Side-chain recognition between a minibinder and an OsmC family protein

The target is an OsmC family protein from an unclassified Pedobacter.

Target sequence: MNEKIIATAIADNKGEIYETDIVAGNHFFIADEPEEVGGQDEAPSPIDYLCASLASCKAITLRMYARRKGWNVESIRVEVKLRKTEDPSFVVNSFFCKLEITGNLTDEQRSRMYKIAEACPVEKLLTQPIEIINEKH

Starting minibinder: RRFKNPEDVIDYINRVKRLIMEFFLLEEPSRKQRRRVVREFKEHLLKRLRKHNPKLLTPEFQEEIEELFEEMMEEVDGLDEVYERRRRRRRRRR

Backbone model:
Amino acid sequence: MNEKIIATAIADNKGEIYETDIVAGNHFFIADEPEEVGGQDEAPSPIDYLCASLASCKAITLRMYARRKGWNVESIRVEVKLRKTEDPSFVVNSFFCKLEITGNLTDEQRSRMYKIAEACPVEKLLTQPIEIINEKH
Amino acid sequence: RRFKNPEDVIDYINRVKRLIMEFFLLEEPSRKQRRRVVREFKEHLLKRLRKHNPKLLTPEFQEEIEELFEEMMEEVDGLDEVYERRRRRRRRRR
């Protein structure tokens, strides 16, 4: 068995407000909630960070690929929306991703870029079985 | 974040310092990375104090904050020795 920790985050909340201090990836930042659910709207919510993670992963993956291939990509824009759908029988959560890529690209190069975006590490992680193990203490 | 008095700010600084130190003991980042985390925290704190608590930022309190972050930076730099001791212990167990 070969186990490897690939990312770590620690979040700490002292109490009275939702604003939460975070250290992750050797960076300090915060999370909060919007005012309508009792937060102070001083930072993105956890769900905002989840969408940002997928959007940034696709943008970075596309830029890395374009640079490796030497393709003339000017801008990369990724929009991610998370939609919750509640049917009588179950609840479904869906990510909708929209990519806008500019540059001097052939149709084949453009088509390849869209396929590469689906291979980003965060999308792979989200679309495969995941265990969440909650340890006591 | 809104603070009532300087003691609340100092308590917050110490709480975040514990969080930062716990992360550094787990991940053992480089000295440059550790210093960056401390700077990011300091910048965050000062930005929030200017926005929400400008009256707390007297010259005397600003100097106290600077001293606390200088002390924190020294403690963070000192983790190099802690990491070296951990490496020595791992070698001796082999």
């Amino acid at each position: 068995m070969n186990e490897k920790i690939i990312a770590t985050a620690i979040a700490d909340n002292k109490g009275e407000i939702y604003e939460t201090d975070i250290v992750a990836g050797n960076h300090f930042f915060i999370a909060d909630e919007p005012e309508e659910v009792g937060g102070q709207d001083e930072a993105p919510s956890p769900i905002d960070y989840l969408c940002a993670s997928l959007a940034s992963c696709k943008a970075i993956t596309l830029r890395m690929y374009a640079r490796r291939k030497g393709w003339n990509v000017e801008s990369i824009r990724v929009e991610v929306k998370l939609r919750k759908t509640e049917d009588p029988s179950f609840v479904v959560n869906s990510f909708f991703c929209k990519l806008e890529i500019t540059g001097n690209l052939t149709d084949e190069q453009r088509s390849r870029m869209y396929k590469i975006a689906e291979a980003c590490p965060v999308e792979k992680l989200l679309t495969q079985p995941i265990e969440i193990i909650n340890e006591k203490h | 974040r809104r603070f009532k008095n300087p003691e609340d700010v100092i308590d917050y600084i110490n709480r975040v310092k514990r969080l930062i130190m716990e992360f550094f003991l787990l991940e053992e980042p480089s000295r440059k990375q550790r210093r960056r985390v401390v700077r990011e925290f300091k910048e965050h704190l000062l930005k929030r104090l200017r926005k929400h608590n400008p009256k707390l930022l007297t010259p005397e309190f600003q100097e106290e904050i600077e001293e606390l972050f200088e002390e924190m930076m020294e403690e963070v730099d000192g983790l190099d020795e802690v990491y070296e001791r951990r490496r020595r212990r791992r070698r001796r167990r082999r």

All structures here are computed, and every effect on binding comes from a calculated interface score rather than an experiment.

Trial 1. Changing glutamate 27 to histidine, in the binder's first helix, brings a large predicted loss, so the starting design remains the reference. The glutamate lies against target Thr8 and hydrogen-bonds to it. A rigid imidazole may fit poorly here, but the variant cannot be placed reliably on the target, leaving the cause uncertain.

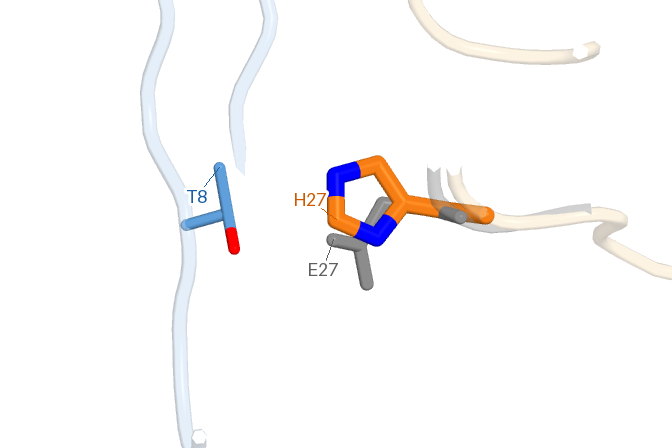
Glutamate 27 to histidine near target Thr8, with the old side chain gray, the new one orange and target residues blue. Throughout, dashed lines are the polar contacts of just the one model drawn; the text follows the consensus of the predictions, so the two can differ.

Trial 2. With glutamate 40 to leucine, in the second helix, the modelled interface deteriorates sharply. Binder Glu40 rests against target His27 and hydrogen-bonds both to it and to the backbone of target Phe28. Leucine's side chain can make neither bond, which may explain why no dependable binding arrangement emerges.

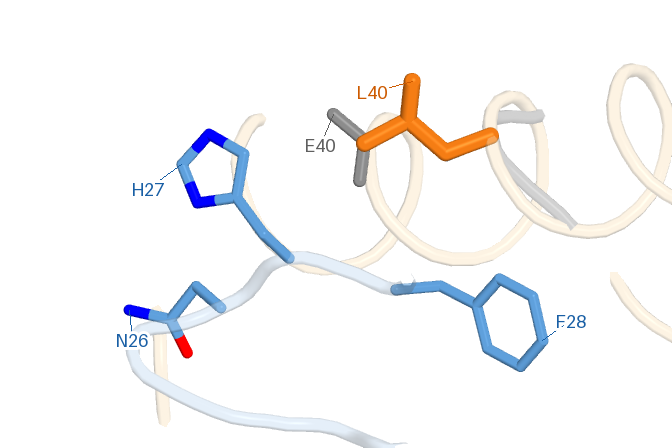
Glutamate 40 to leucine, with target Asn26, His27 and Phe28.

Trial 3. Tyrosine 12 to phenylalanine, together with glutamate 40 to alanine, is predicted to weaken binding greatly, and the binder's placement is again uncertain. The first edit removes the hydroxyl from a first-helix residue that hydrogen-bonds to target Asp21; the second removes the carboxylate serving target His27 and Phe28. Their effects cannot be separated, although the previous trial suggests the second could suffice.

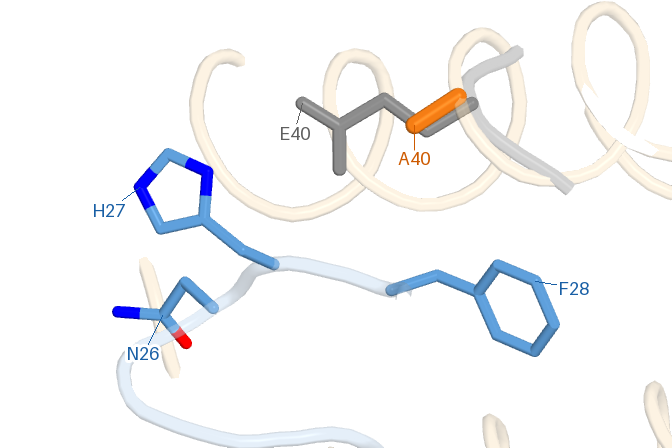
Glutamate 40 to alanine, with target Asn26, His27 and Phe28.

Trial 4. Two first-helix edits, arginine 15 to glutamate and phenylalanine 23 to valine, give a predicted loss. Position 15 still touches target Lys14 but gives up a salt bridge to Asp12 and a hydrogen bond to the Asn13 backbone. The phenylalanine spans target Thr8, Ile10, Val23, Ala24 and Asn26, whereas valine reaches only Ile10 and Val23. Reduced coverage is a plausible cause, though neither edit is isolated.

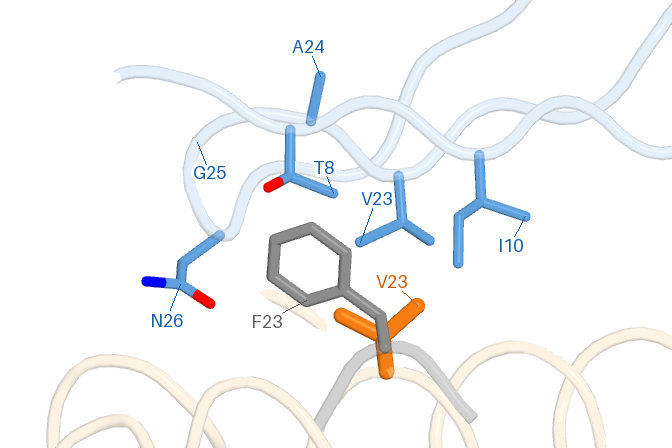
Phenylalanine 23 to valine, with target Thr8, Ile10, Val23, Ala24, Gly25 and Asn26.

Trial 5. On changing phenylalanine 23 to tyrosine, the modelled interface improves, and this variant becomes the reference. The ring keeps its contacts, while the residue gains hydrogen bonds to target Asn26 and to the backbone of Gly25 and Asn26. Tyrosine appears to suit a site where nonpolar strand residues border a polar loop: its ring covers the former and its hydroxyl engages the latter.

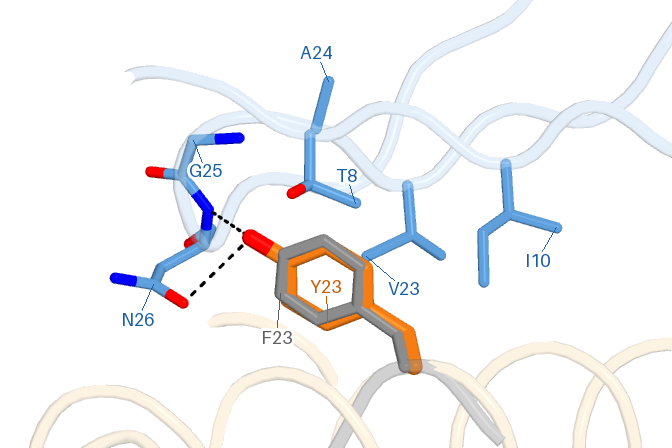
Phenylalanine 23 to tyrosine, with target Thr8, Ile10, Val23, Ala24, Gly25 and Asn26.

Trial 6. Predicted affinity is much lower with glutamate 40 to lysine, and the variant has no trustworthy modelled position. Lysine is long and polar, but its ammonium group only donates hydrogen bonds. The site formed by target His27 and the Phe28 backbone probably needs an acceptor, which leucine and alanine also lack.

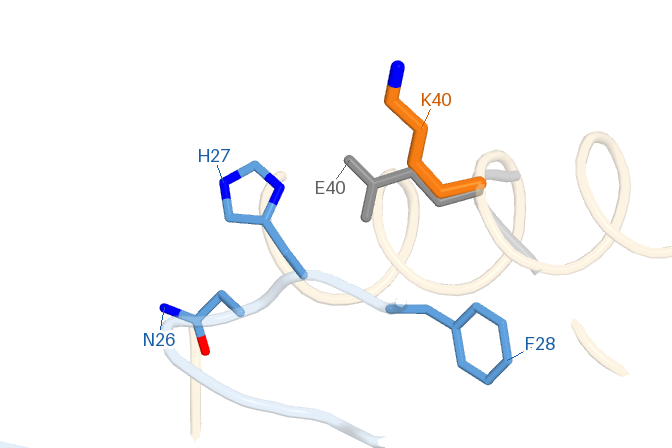
Glutamate 40 to lysine, overlaid on the reference pose, with target Asn26, His27 and Phe28.

Trial 7. Combining arginine 15 to aspartate with histidine 52 to lysine yields a predicted gain, and both edits enter the reference. In the second helix, Lys52 replaces a hydrogen bond to target Glu42 with a salt bridge. Binder Asp15 loses the salt bridge to target Asp12 and only grazes target Lys14. The new charge pair may outweigh the old one, but credit cannot be divided. The bridge to Asp12 is evidently dispensable in this combination.

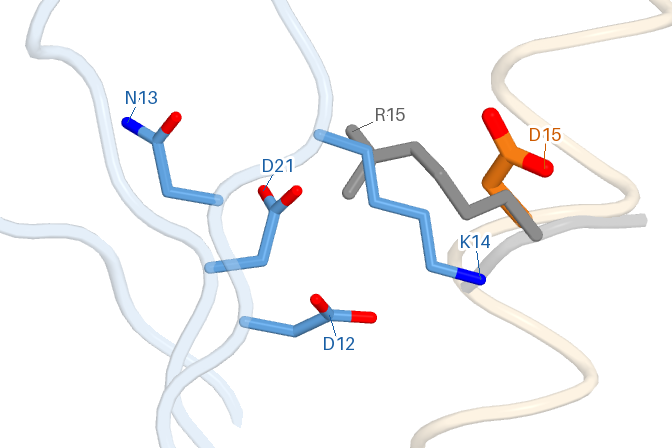
Arginine 15 to aspartate, with target Asp12, Asn13, Lys14 and Asp21.

Trial 8. Tyrosine 12 to lysine with glutamate 27 to valine leaves predicted affinity essentially unchanged, and neither edit is kept. Lysine exchanges the tyrosine's hydrogen bond and close fit with target Asp21 for salt bridges to Glu16 and Asp21. Valine stays against target Thr8 without hydrogen bonding, while binder Gln33 gains a hydrogen bond to target Asn26. The edits may be individually neutral or may offset each other.

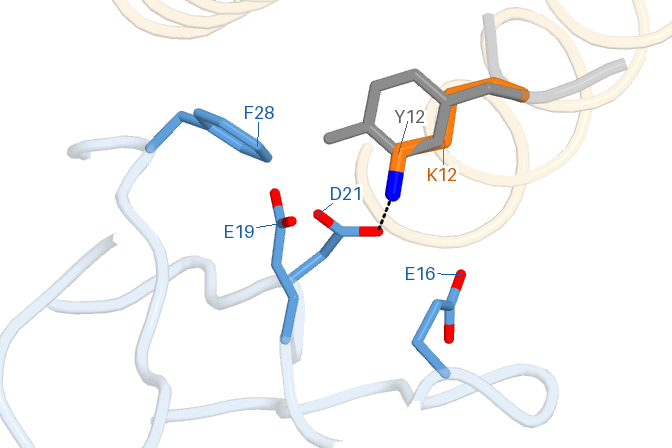
Tyrosine 12 to lysine, with target Glu16, Glu19, Asp21 and Phe28.

Trial 9. Arginine 1 to glycine is about level with the reference by the score and is not adopted. This terminal loop residue bridges to target Asp21 in the starting model but has no persistent partner in the current reference. Glycine has none either, so there seems little to lose.

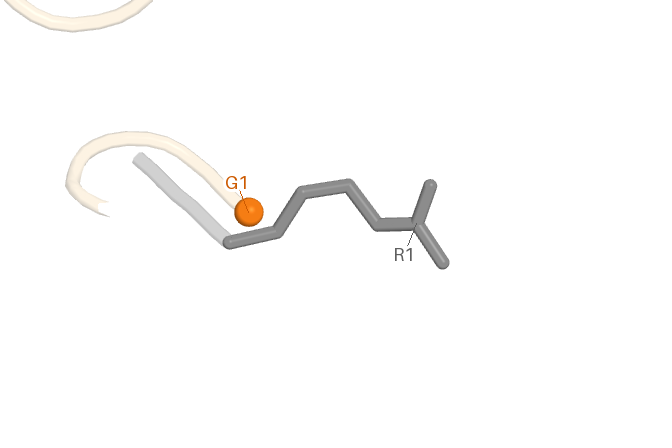
Arginine 1 to glycine, with no target residue near enough to be drawn.

Trial 10. Three edits, arginine 2 to tyrosine, glutamate 27 to glycine and phenylalanine 41 to glutamine, produce a large predicted loss. In the terminal loop, position 2 trades a salt bridge with target Glu19 for contact with Lys14 and Ile17. Glycine abandons target Thr8 and may loosen the first helix. Glutamine, in the second helix, still meets target Phe28 but offers a polar amide in place of an aromatic partner. Binder Tyr23 also loses a hydrogen bond to target Asn26. Any of these changes could contribute.

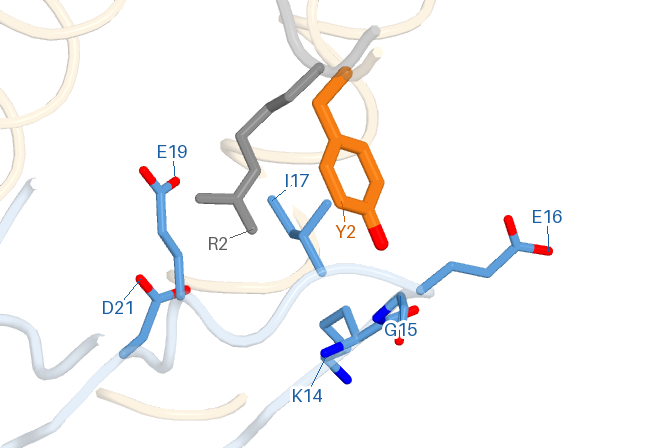
Arginine 2 to tyrosine, with target Lys14, Gly15, Glu16, Ile17, Glu19 and Asp21.

Trial 11. A second-helix variant carrying valine 37 to alanine, arginine 39 to lysine and arginine 48 to histidine is inferior by the score. Alanine only brushes target Asn26 and His27, where valine fits closely, and binder Tyr23 and Arg36 each lose a hydrogen bond to that asparagine. Position 39 has no lasting target contact in either form. Position 48 forfeits salt bridges to target Glu19 and Glu42. A looser fit around Asn26 is one possible explanation, but no edit is tested alone.

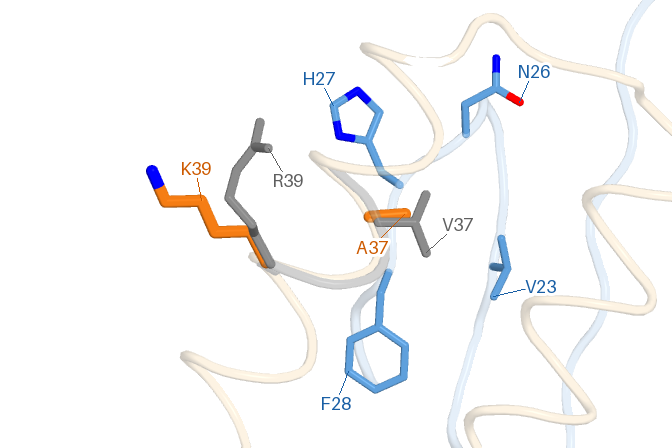
Valine 37 to alanine and arginine 39 to lysine, with target Val23, Asn26, His27 and Phe28.

Trial 12. Valine 16 to phenylalanine, in the first helix, is predicted to weaken binding. Valine touches target Asp21 and Phe28, whereas phenylalanine keeps only Phe28, and binder Leu19 also loses contact with Asp21. The ring may be too bulky for this part of the helix to settle against the target strand.

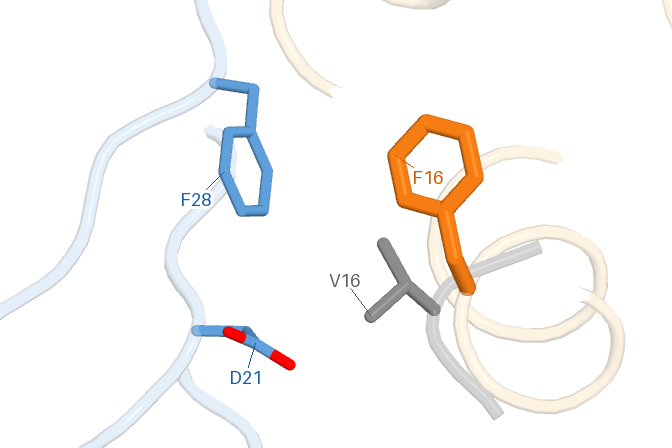
Valine 16 to phenylalanine, with target Asp21 and Phe28.

Trial 13. With glutamine 33 to leucine, histidine 44 to leucine and arginine 48 to threonine, predicted affinity is higher, and all three second-helix edits pass into the reference. Leu33 retains contact with target Asn26, and Leu44 with target Phe28 and Ile30, a nonpolar pair that plausibly prefers leucine to histidine. Thr48 lacks the arginine's salt bridges to target Glu19 and Glu42. Binder Lys51 also loses its bridge to Glu42, and binder Tyr23 its contact with target Ala24. Better hydrophobic matching may outweigh these losses, though the gain belongs to the set as a whole.

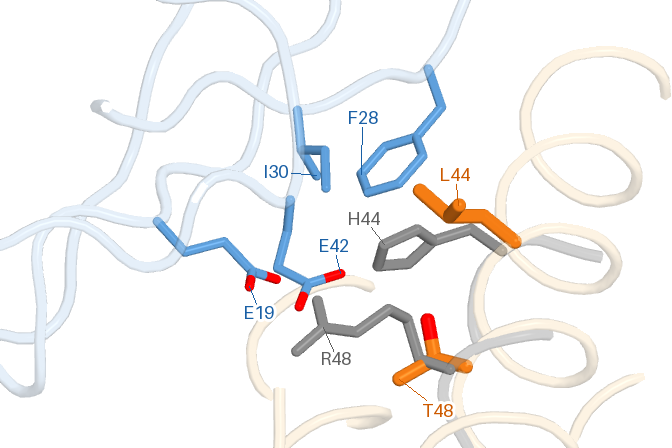
Histidine 44 to leucine and arginine 48 to threonine, with target Glu19, Phe28, Ile30 and Glu42.

Trial 14. Glutamate 40 to aspartate causes a large predicted loss. Aspartate keeps the charge but is one methylene shorter, and it scarcely reaches target His27 and Phe28. Both hydrogen bonds disappear, as does the contact between binder Val37 and target His27. With the earlier substitutions, this suggests that the site needs an acceptor at the proper distance.

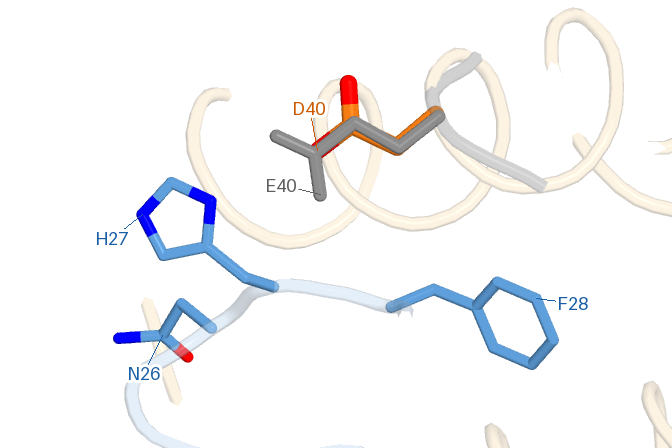
Glutamate 40 to aspartate, with target Asn26, His27 and Phe28.

Trial 15. Under tyrosine 12 to lysine, now made alone, the modelled interface deteriorates. Lysine again forms salt bridges to target Glu16 and Asp21, but these apparently do not repay the loss of the tyrosine's ring contact and hydrogen bond with Asp21. The level result in trial 8 may reflect the accompanying valine or the different reference.

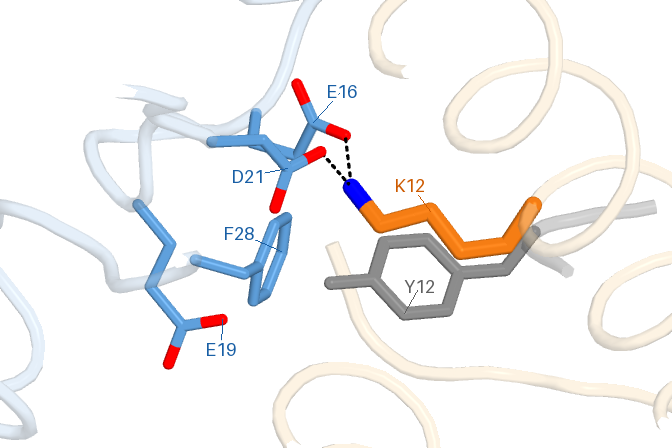
Tyrosine 12 to lysine, with target Glu16, Glu19, Asp21 and Phe28.

Trial 16. Leucine 33 to isoleucine is inferior by the score. Both isomers touch target Asn26, but with isoleucine, binder Pro29 loses contact with Asn26 and binder Val37 with target His27. Branching nearer the backbone may disturb the local fit. Farther away, binder Arg1 gains polar contacts with target Glu19 and Asp21, while binder Arg18 comes close to the like-charged target Lys14.

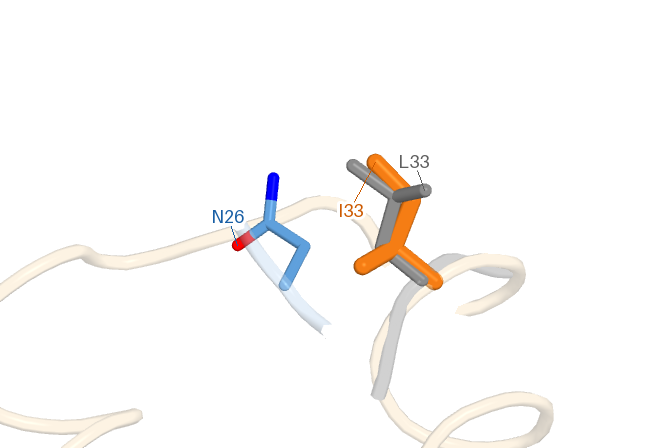
Leucine 33 to isoleucine, with target Asn26.

The best design is the reference established in trial 13, which is far superior to the start by the score and has a confidently modelled interface. It carries six edits: arginine 15 to aspartate, phenylalanine 23 to tyrosine, glutamine 33 to leucine, histidine 44 to leucine, arginine 48 to threonine and histidine 52 to lysine.

Final minibinder: RRFKNPEDVIDYINDVKRLIMEYFLLEEPSRKLRRRVVREFKELLLKTLRKKNPKLLTPEFQEEIEELFEEMMEEVDGLDEVYERRRRRRRRRR

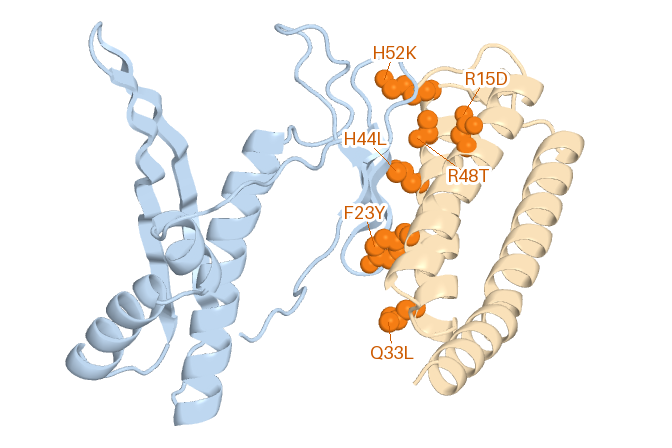
The final complex, with the target pale blue, the binder pale orange and side chains that differ from the start as orange spheres.

For this target, the predictions favor close complementarity to the stretch from Gly25 to Phe28 and the adjoining strands. The clearest preferences are binder Glu40, reaching target His27 and the Phe28 backbone, and binder Tyr23, covering target Ile10 and Val23 while hydrogen-bonding to the loop. Single edits also support tyrosine at binder position 12 beside target Asp21, compact valine at 16, and leucine over isoleucine at 33. Glutamate at 27 suits target Thr8, although valine is tolerated in one combination.

Less directly, the models favor nonpolar side chains at binder positions 37, 41 and 44 against target Asn26 to Phe28 and Ile30, and lysine at 52 opposite target Glu42. Binder Leu19 and Arg36 contribute contacts but remain untested. The predictions argue against shortening Glu40 or removing its charge, placing histidine at 27, crowding position 16 and trading a fitted aromatic residue for salt bridges: the best design dispenses with those of binder Arg15, Arg48 and Lys51.